The target is an acylphosphatase from Actinomycetes.

Target sequence: MADQSADRPAPSRGCTTGRLLRVSGRVQGVFFRASTQSEAEDLSLTGWVRNTDQGDVEVLIGGQGPAVDALIRWCHRGPEKARVDHVDERGATDEELASLPASGFEIRR

Starting antibody Fv, numbered sequentially along each chain: VH: EVQLQQSGADLVKPGASVKLSCTASGFTFEDYTMHWVKQRPEQGLEWIGRILPAFGFIKYDPKFQGKATITTDTSSNTAYLQLSSLTSEDTAVYYCASREAGRHNYIDYWGQGTSVTVSS VL: DIQMTQSPASLSASVGETVTITCRASGNIILLSAWYQQKQGKSPQLLVYSNDNLKDGVPSRFSGSGSGTQYSLKINSLQPEDFGSYYCQHYGGQSKTFGGGTKLEIK

Predicted starting complex, target first:
Amino acid sequence: MADQSADRPAPSRGCTTGRLLRVSGRVQGVFFRASTQSEAEDLSLTGWVRNTDQGDVEVLIGGQGPAVDALIRWCHRGPEKARVDHVDERGATDEELASLPASGFEIRR
Amino acid sequence: EVQLQQSGADLVKPGASVKLSCTASGFTFEDYTMHWVKQRPEQGLEWIGRILPAFGFIKYDPKFQGKATITTDTSSNTAYLQLSSLTSEDTAVYYCASREAGRHNYIDYWGQGTSVTVSS
Amino acid sequence: DIQMTQSPASLSASVGETVTITCRASGNIILLSAWYQQKQGKSPQLLVYSNDNLKDGVPSRFSGSGSGTQYSLKINSLQPEDFGSYYCQHYGGQSKTFGGGTKLEIK
């Protein structure tokens, strides 16, 4: 059972904050995944972005808290041709945190 | 109006170092990624690297690791490119360029370029 | 690590003609690309971003397209001011790689 309320501040520099997003709207077929990767790389974030079968975009984000927040704000806007209707976000589970790539931001599926 | 003003041309000797500057105006410096691009006539444009001043995040193209050092001074809205151990291969025009981080993913503004000539 | 192979390296065309410049990316098929124009003695200027979005103020005779590993810039009804060099760029990953360039000369 994931405890989504149990996140605590990292005690030192470089600690990873993890968030999972589900982005809904007209968000597939508009280069959302590639654009998310580009922003995430500039923010030195790790994680991945994928299209879901339900037409959403799902994003797992790890990195420094303020940089994670910056990518989330970008996801509310999306690339020029996207229409973002909603962004669901939650804390990443321990399993999701452990699964983050060591470096870089991946496009999946 | 966004403007990137670069330092003047440099004539330098092989083995020396040079430090180029790029001063930004017309935007909040910390909100933009600052890029450096090399142009030799025969090779076109080569991306050197970028820095995001708000976080101090720096990335280099592997070809420029050890050659180039990118820094910033946020109090003067200035980005710097230092090139070390100069050779004739470093003779080029160097551009700074910027894009607004978190808003769009493309380089939108370019400085006028700084010519560096390495000769003995 | 993405390489952009741009073609042709040079191109001559008459005013009023339509030309197409292409870039092929090595590796991953989901890319962001841009196109830049550089007039002699000037800095590059953005024409197209995110594969097919025209930068505000760029004439509508320019258009970008592409998906997968191939990307194109099309210039309809060439004008004398379109003379110059054109570069594609991949900017969606860690490295922001440019193509080799195309010199467009107007006959």
């Amino acid at each position: 059972m994931a405890d989504q309320s149990a996140d605590r501040p990292a005690p030192s520099r470089g600690c990873t904050t993890g968030r999972l997003l589900r982005v809904s709207g007209r968000v597939q077929g508009v280069f959302f995944r590639a654009s998310t990767q580009s922003e995430a790389e500039d923010l030195s974030l790790t994680g991945w972005v994928r299209n879901t079968d339900q037409g959403d975009v799902e994003v797992l984000i790890g990195g420094q808290g303020p940089a994670v927040d910056a990518l989330i704000r970008w996801c509310h806007r999306g690339p020029e041709k996207a229409r973002v209707d909603h962004v669901d976000e939650r804390g990443a589970t321990d399993e999701e945190l452990a699964s983050l790539p060591a470096s870089g931001f991946e496009i999946r599926r | 109006e966004v403007q990137l003003q670069q330092s003047g041309a440099d004539l330098v000797k092989p083995g020396a170092s040079v430090k180029l500057s790029c001063t930004a105006s017309g935007f909040t410096f910390e909100d933009y990624t600052m890029h450096w691009v090399k142009q030799r006539p025969e090779q076109g444009l080569e991306w050197i690297g970028r820095i995001l001043p708000a976080f101090g995040f720096i990335k280099y193209d592997p070809k420029f690791q050890g050659k180039a050092t990118i820094t910033t001074d946020t109090s003067s809205n200035t980005a710097y490119l230092q090139l070390s151990s100069l050779t004739s291969e470093d003779t080029a025009v160097y551009y700074c360029a910027s894009r607004e981080a978190g808003r769009h993913n493309y380089i939108d503004y370019w400085g006028q370029g700084t010519s560096v000539t390495v000769s003995s | 690590d993405i390489q952009m192979t741009q073609s042709p390296a040079s191109l001559s065309a008459s005013v009023g003609e339509t030309v197409t410049i292409t870039c092929r990316a090595s590796g991953n098929i989901i890319l962001l690309s841009a196109w830049y124009q550089q007039k002699q003695g000037k800095s590059p200027q953005l024409l197209v971003y995110s594969n097919d979005n025209l930068k505000d103020g760029v004439p509508s005779r320019f258009s970008g397209s592409g998906s997968g590993t191939q990307y194109s810039l099309k210039i309809n009804s060439l004008q004398p001011e379109d003379f110059g060099s054109y570069y594609c760029q991949h900017y969606g990953g860690q490295s922001k790689t440019f193509g080799g360039g195309t010199k467009l000369e107007i006959k």

All structures here are computed, and every effect on binding is a prediction from an interface score rather than a measurement.

The first mutant is VL Y91D/G93F/Q94D, in CDR-L3. The backbone of Tyr91 hydrogen-bonds to target Ser38, while Gly93 and Gln94 graze target Glu41. The mutant is far inferior to the starting design by the score, and no reliable complex is modelled. Two new carboxylates near Glu41 may be repelled, although the lost tyrosine ring or the bulky phenylalanine could also be responsible.

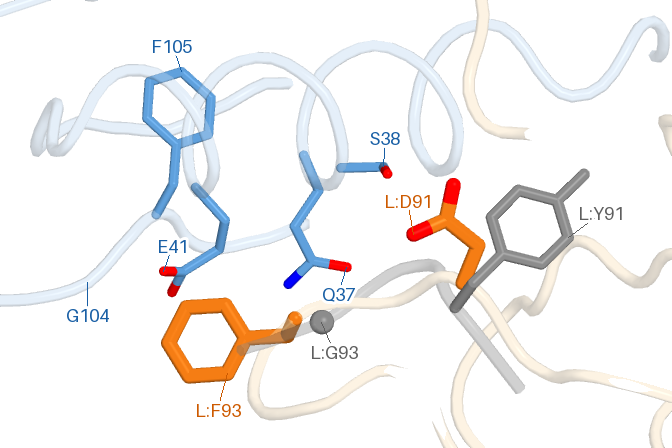
VL G93F and Y91D near target Gln37, Ser38 and Glu41, with old side chains gray, new ones orange and target residues blue. These views use one predicted model apiece and draw its polar contacts as dashes; the text goes by what most predictions agree on, which may be fewer bonds.

In VL L32M/S50K, the original Leu32 rests against Ala34 and Ser35 of a target helix, and Ser50 skims target Phe31. The score falls far below that of the working design, still the starting sequence. With no dependable placement to inspect, one can only suggest that the longer side chains fit this largely nonpolar patch poorly.

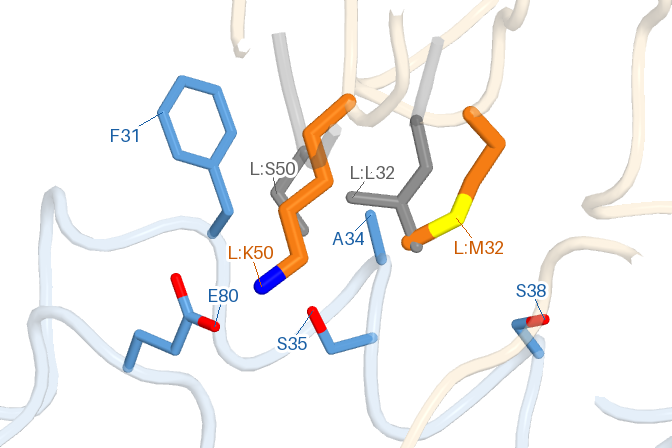
VL L32M and S50K beside target Phe31, Ala34 and Ser35.

VL Y49N/N51V replaces framework Tyr49, which lightly touches target Glu80, and CDR-L2 Asn51, which lies against target Phe31. The score is essentially unchanged, and neither edit is kept. Val51 preserves the Phe31 contact, and VH Tyr106 gains a hydrogen bond to Glu80. That gain may be offset by losses elsewhere, including the bond from VH Arg50 to the target Glu41 backbone.

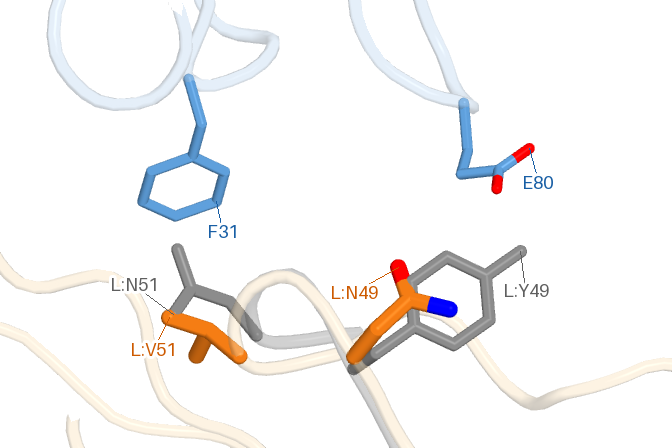
VL N51V and Y49N with target Phe31 and Glu80.

VL L32M/Y91L changes two neighbors of the target helix: Leu32, on Ala34 and Ser35, and Tyr91, bonded to Ser38. This pair is far inferior by the score and yields no trustworthy complex. Leucine could still make a backbone hydrogen bond, so the shape of the tyrosine may matter, but L32M is an equally plausible cause.

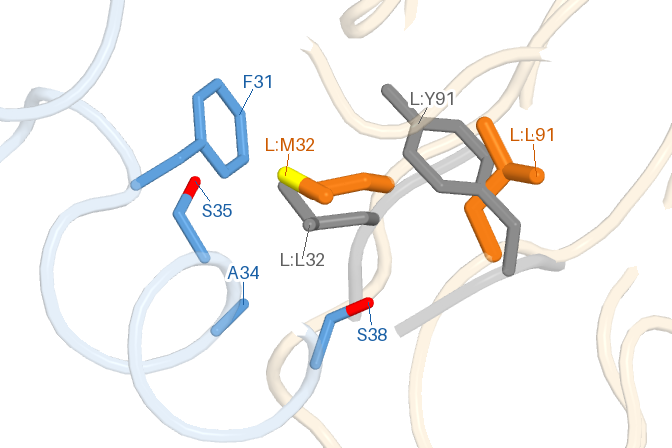
VL L32M and Y91L facing target Ala34, Ser35 and Ser38.

The next mutant joins VH L52F to VL Y49D. Leu52, in CDR-H2, only brushes target Asp42 and Leu43, as Tyr49 does target Glu80. By the score it is inferior to the working design. Phe52 settles against Leu43, but Asp49 brings a negative charge close to Glu80. The binder shifts, with VL Asn53 bonding to Glu80 and VH Asn105 losing its packing against target Glu39. Charge repulsion is a likely cost, since neutral Asn49 was tolerated.

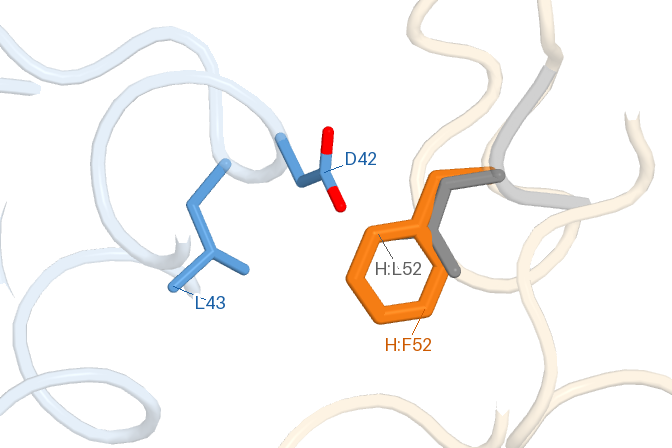
VH L52F next to target Asp42 and Leu43.

VL L32I/N53R/G93D alters all three light-chain CDRs. Leu32 covers target Ala34 and Ser35, Asn53 grazes target Glu80 and Lys81, and Gly93 sits at the edge of target Glu41. The score ranks the mutant far inferior, and its placement is uncertain. Asp93 may be repelled by Glu41, or the branching of isoleucine may fit the helix badly. Every mutant so far lacking Leu32 has fared poorly, though each carried other edits.

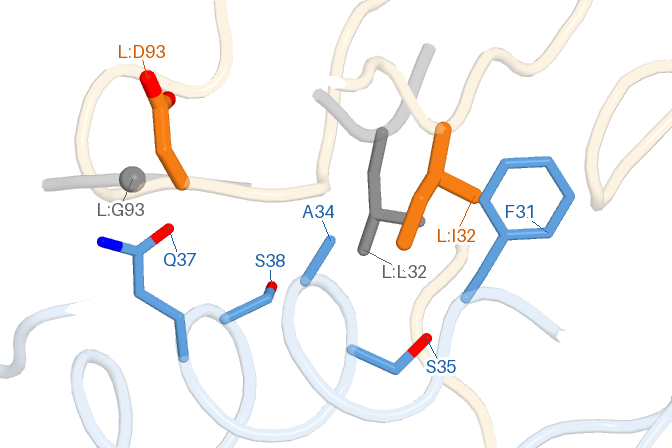
VL L32I and G93D near target Ala34, Ser35, Gln37 and Ser38.

VH R99F is combined with VL I30P/G93L. Arg99, in CDR-H3, forms salt bridges with target Glu39 and Asp42; Ile30 lightly touches target Arg33, Ala34 and Ile107, and Gly93 skims target Glu41. The combination proves far inferior by the score, with no credible complex. Phenylalanine cannot balance two carboxylates, which is the likeliest explanation, although proline might also distort CDR-L1.

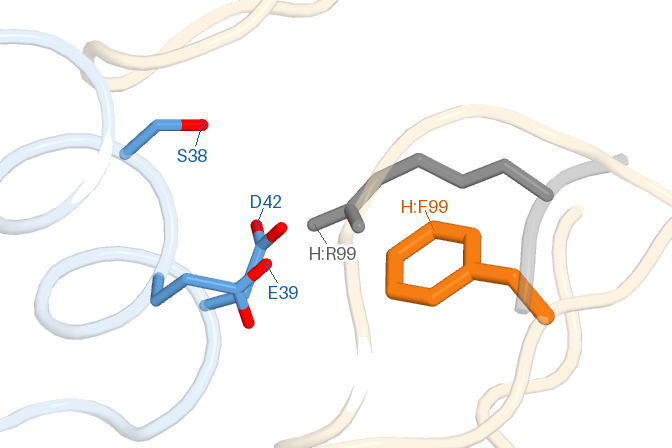
VH R99F with target Ser38, Glu39 and Asp42.

VH F57W with VL D52E enlarges two interface residues while keeping their chemical character. Phe57 lies against target Leu43, Ser44, Gln64 and Ala67, and Asp52 forms a salt bridge with target Lys81. The result is far inferior by the score, and the binder cannot be placed reliably. At least one of these sites may have little room for a larger side chain.

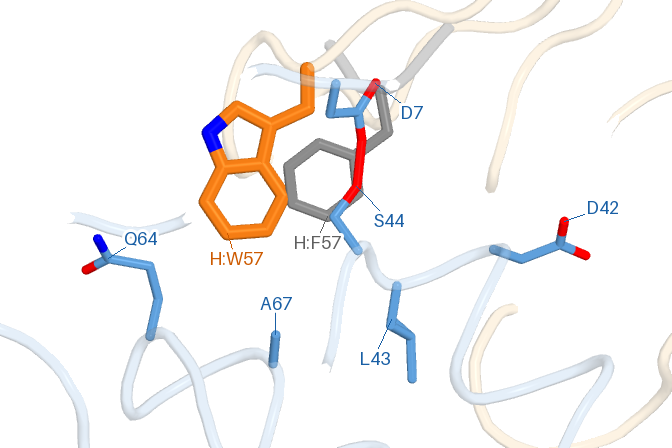
VH F57W among target Leu43, Ser44, Gln64 and Ala67.

VL S50N/D52Y changes Ser50, at the margin of target Phe31, and Asp52, the partner of target Lys81. The score marks this mutant as inferior. Asn50 remains peripheral, while Tyr52 lies against Phe31 and the salt bridge is gone. The aromatic contact probably does not make up for the lost charge pair.

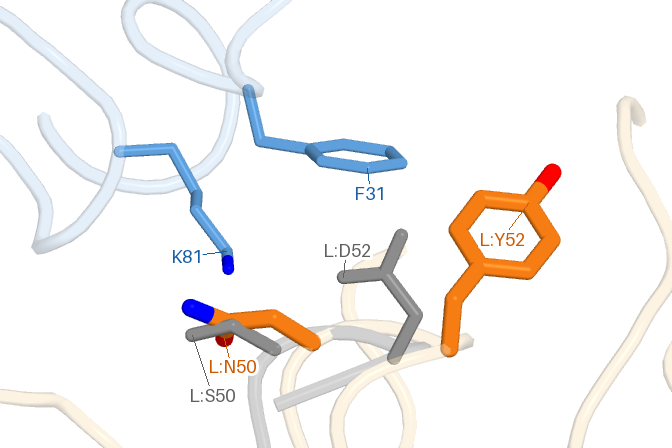
VL D52Y and S50N with target Phe31 and Lys81.

In VH R103M/N105D, both edits fall in CDR-H3. Arg103 sits near the like charge of target Arg77, and Asn105 contacts target Ser38 and hydrogen-bonds to target Glu39. This mutant is far inferior by the score and gives no convincing complex. Aspartate replaces a hydrogen-bond donor with a negative charge beside Glu39, which may outweigh any relief from removing Arg103.

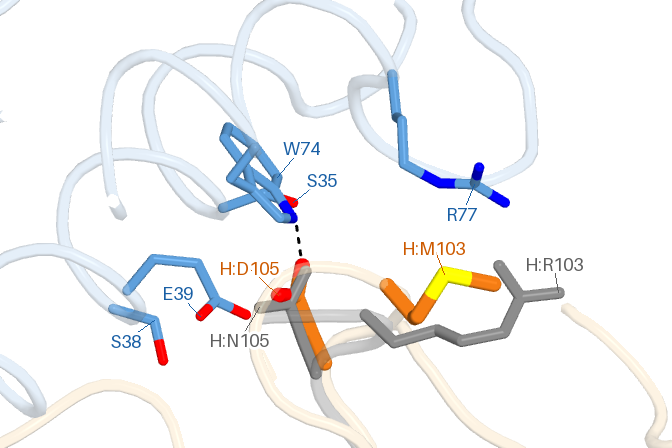
VH N105D and R103M near target Ser38, Glu39, Trp74 and Arg77.

VH T33K/R50N is paired with VL G92H. Arg50 forms a salt bridge with target Asp42 and bonds to the target Glu41 backbone; Thr33 grazes Asp42, and Gly92 grazes target Gln37 and Ser38. The score again places the mutant far below the working design, without a reliable complex. Lys33 or His92 may crowd the helix, and Asn50 may be too short to reach it, but these effects cannot be separated.

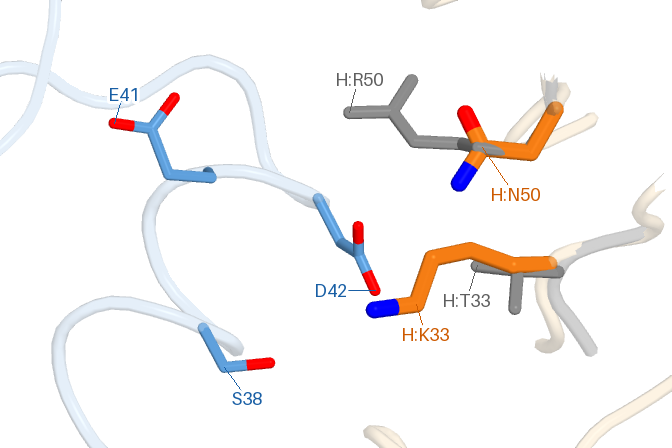
VH R50N and T33K, overlaid on the working design's pose, with target Ser38, Glu41 and Asp42.

VH L52F/F55L with VL G92A swaps two hydrophobic residues in CDR-H2. Leu52 brushes target Asp42 and Leu43, Phe55 covers target Leu43, Pro66 and Ala67, and Gly92 borders target Gln37 and Ser38. The mutant is inferior by the score. Phe52 reaches Leu43, but Leu55 no longer does, and VH Phe57 loses Ala67. Ala92 stays peripheral. This nonpolar patch seems better covered with a ring at position 55.

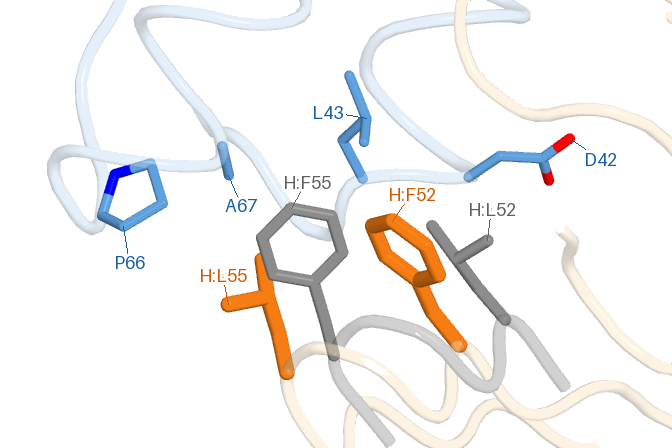
VH F55L and L52F against target Asp42, Leu43, Pro66 and Ala67.

VH R50H/L52F is next joined to VL N53S. Arg50 engages target Asp42 and the Glu41 backbone, Leu52 lightly touches target Asp42 and Leu43, and Asn53 skims target Glu80 and Lys81. The mutant is superior by the score and becomes the working design.

His50 stays against Asp42 without the salt bridge, and VH Lys59 takes over the bond to the Glu41 backbone. Phe52 contacts Leu43, now alongside an intact Phe55 and Phe57, while Ser53 remains marginal. Fuller aromatic cover of Leu43 may explain the gain, but L52F also appeared in two inferior mutants and cannot take the credit alone.

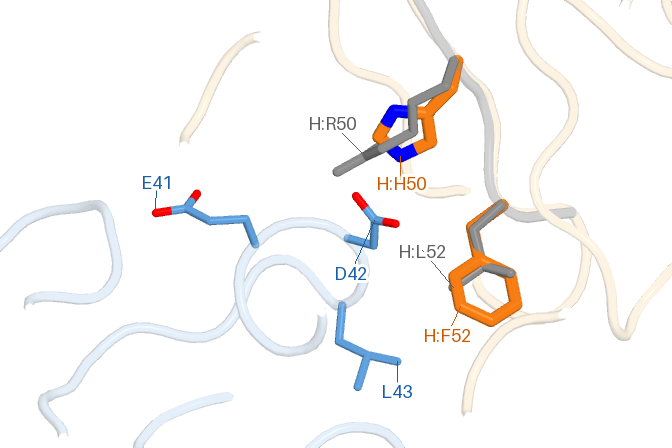
VH R50H and L52F with target Glu41, Asp42 and Leu43.

On this background, VL I30E/G92L replaces Ile30, now resting on Ile107 of a target strand, and Gly92, which grazes target Ala34, Gln37 and Ser38. The pair is inferior by the score. Glu30 lies against target Phe31 and Ala34, Leu92 adds no firm contact, and the binder shifts. Despite some new CDR-H2 contacts, VH Phe55 leaves target Leu43 and VH Lys59 loses its hydrogen bond and salt bridge to target Glu41. A carboxylate probably suits the nonpolar surroundings of position 30 poorly.

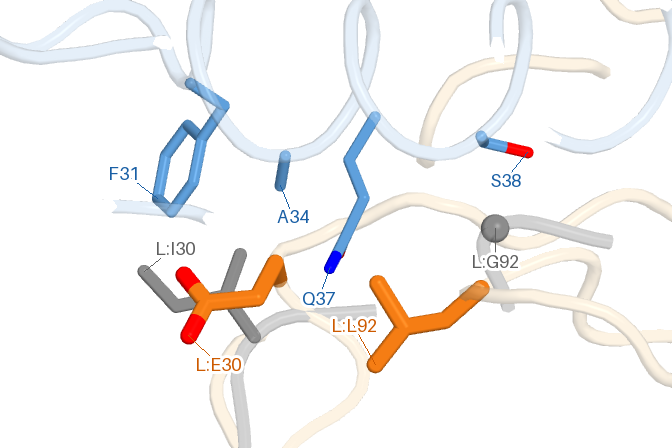
VL I30E and G92L near target Phe31, Ala34, Gln37 and Ser38, with the earlier binder overlaid on the mutant's pose.

VH H50N accompanies VL N51L/G93V. His50 lies on target Asp42, Asn51 on target Phe31, and Gly93 just reaches target Gln37 and Glu41. By the score, the mutant is inferior to the working design. Val93 fits against Gln37 and Glu41, but Asn50 makes only glancing contact and Leu51 has no stable partner. These losses, with looser packing of VH Asn105 on target Glu39, probably outweigh the gain.

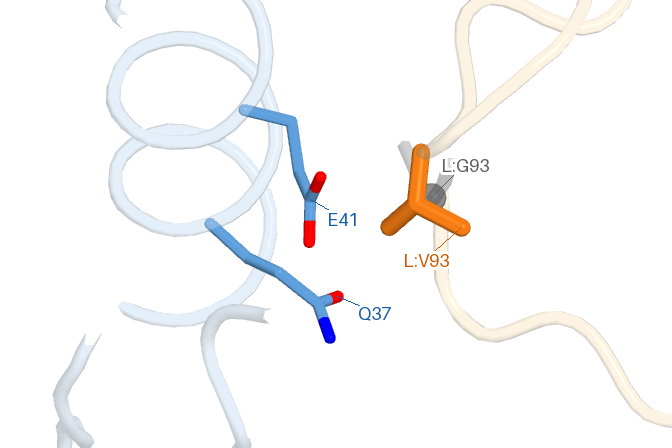
VL G93V beside target Gln37 and Glu41.

VH H104G/N105T returns to CDR-H3, where His104 skims target Glu39 and Asn105 lies on target Ser38 and Glu39, hydrogen-bonding to the latter. The score finds this mutant superior, and both edits are carried forward. The Gly104 backbone now bonds to Glu39, while Thr105 bonds to Ser38 and contacts Glu39 and Asp42. Glycine's flexibility and threonine's compact shape may let the loop follow the helix more closely. The gain comes even though VH Arg99 loses both salt bridges.

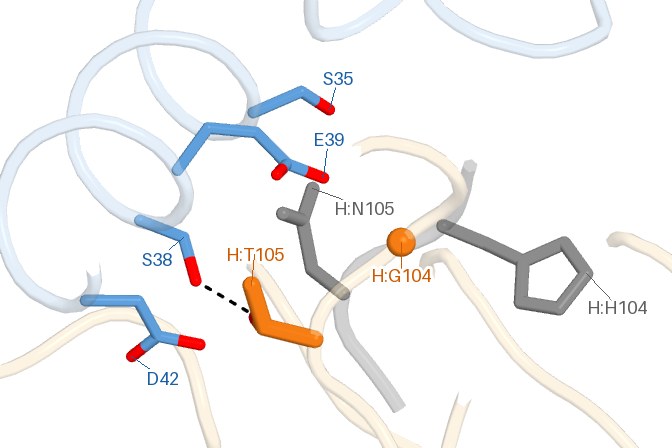
VH N105T and H104G along target Ser35, Ser38, Glu39 and Asp42.

VL Q94S/K96H changes Gln94, now against target Glu41, and Lys96, which forms a salt bridge with target Asp42. This mutant is superior by the score and replaces the working design. Neither new residue holds a lasting target contact. Instead, VH Arg99 regains its salt bridge to target Glu39 and bonds to Ser38, and VH Phe52 reaches Asp42, while VH Thr105 loses Ser38 and Glu39. The benefit appears indirect, perhaps because removing a nearby positive charge lets Arg99 settle against the acidic helix.

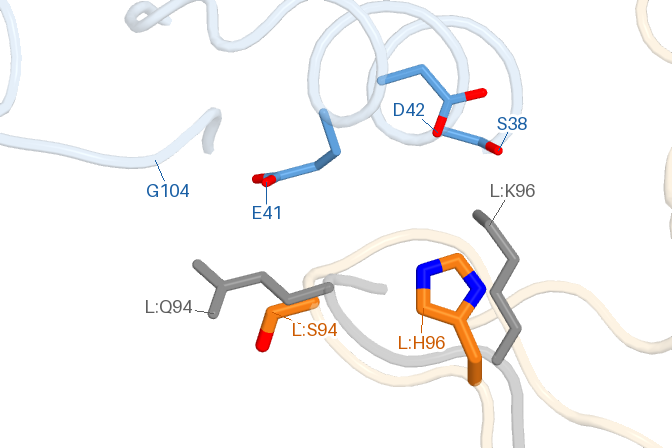
VL Q94S and K96H near target Ser38, Glu41 and Asp42.

VH M34I/F52V is combined with VL H96R. Phe52 lies on target Asp42 and Leu43, whereas Met34 and His96 have no consistent target contact. The score is about level, and the edits are not retained. Ile34 remains off the interface, and Val52 keeps Asp42 but loses Leu43. Arg96 bonds to target Ser38 and pairs with Asp42, while VH Arg99 gives up Ser38 and both salt bridges. The two arginines appear to compete for one site, so their contacts do not add up.

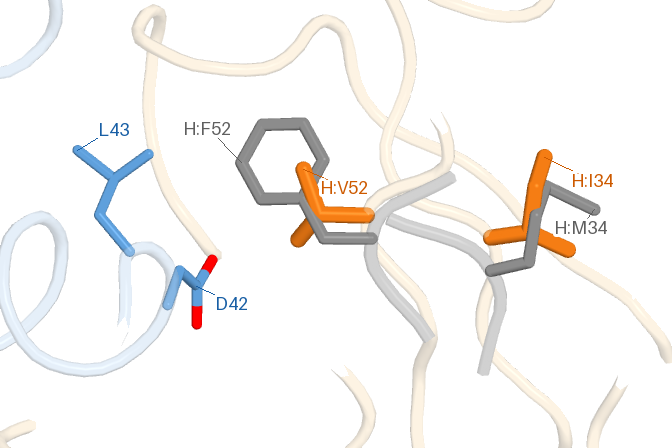
VH F52V and M34I with target Asp42 and Leu43.

The best design overall carries VH R50H/L52F/H104G/N105T and VL N53S/Q94S/K96H. It is far superior to the starting design by the score, and its interface is modelled with confidence.

Final sequence: VH: EVQLQQSGADLVKPGASVKLSCTASGFTFEDYTMHWVKQRPEQGLEWIGHIFPAFGFIKYDPKFQGKATITTDTSSNTAYLQLSSLTSEDTAVYYCASREAGRGTYIDYWGQGTSVTVSS VL: DIQMTQSPASLSASVGETVTITCRASGNIILLSAWYQQKQGKSPQLLVYSNDSLKDGVPSRFSGSGSGTQYSLKINSLQPEDFGSYYCQHYGGSSHTFGGGTKLEIK

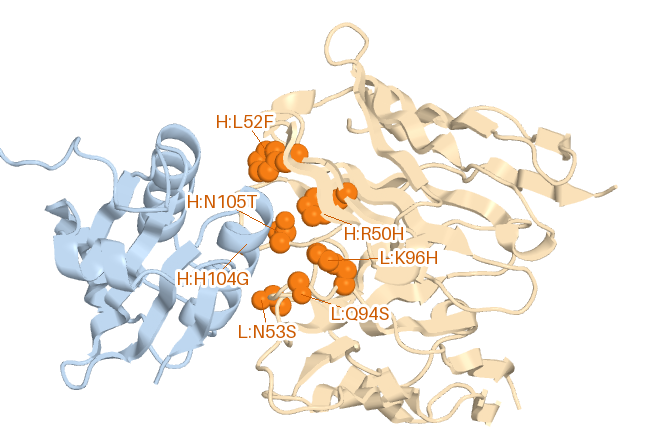
The final complex, with the target pale blue, the binder pale orange and side chains that differ from the start as orange spheres.

The predictions favor a binder that meets the target's acidic helix with a few well-placed positive charges and hydrogen-bond donors. VH Arg99 serves target Ser38, Glu39 and Asp42, VH Lys59 serves Glu41, and the backbones of VH Gly102 and Gly104 bond to Glu39. Further positive charge around Asp42 seems unnecessary, as histidines suffice at VH 50 and VL 96. The neighboring patch around target Leu43, Pro66 and Ala67 is best met by phenylalanines at VH 52, 55 and 57.

On the light chain, the predictions favor nonpolar Ile30 and Leu32 against target Ile107 and Ala34, Tyr91 against target Ser38, neutral Tyr49 bonded to target Glu80, and Asp52 paired with target Lys81. They disfavor carboxylates near target Glu39, Glu41 or Glu80, larger residues at VL 92 and 93, and replacement of VL Leu32, VL Tyr91 or VH Arg99. Because every mutant combines edits, these preferences are inferences from groups of changes.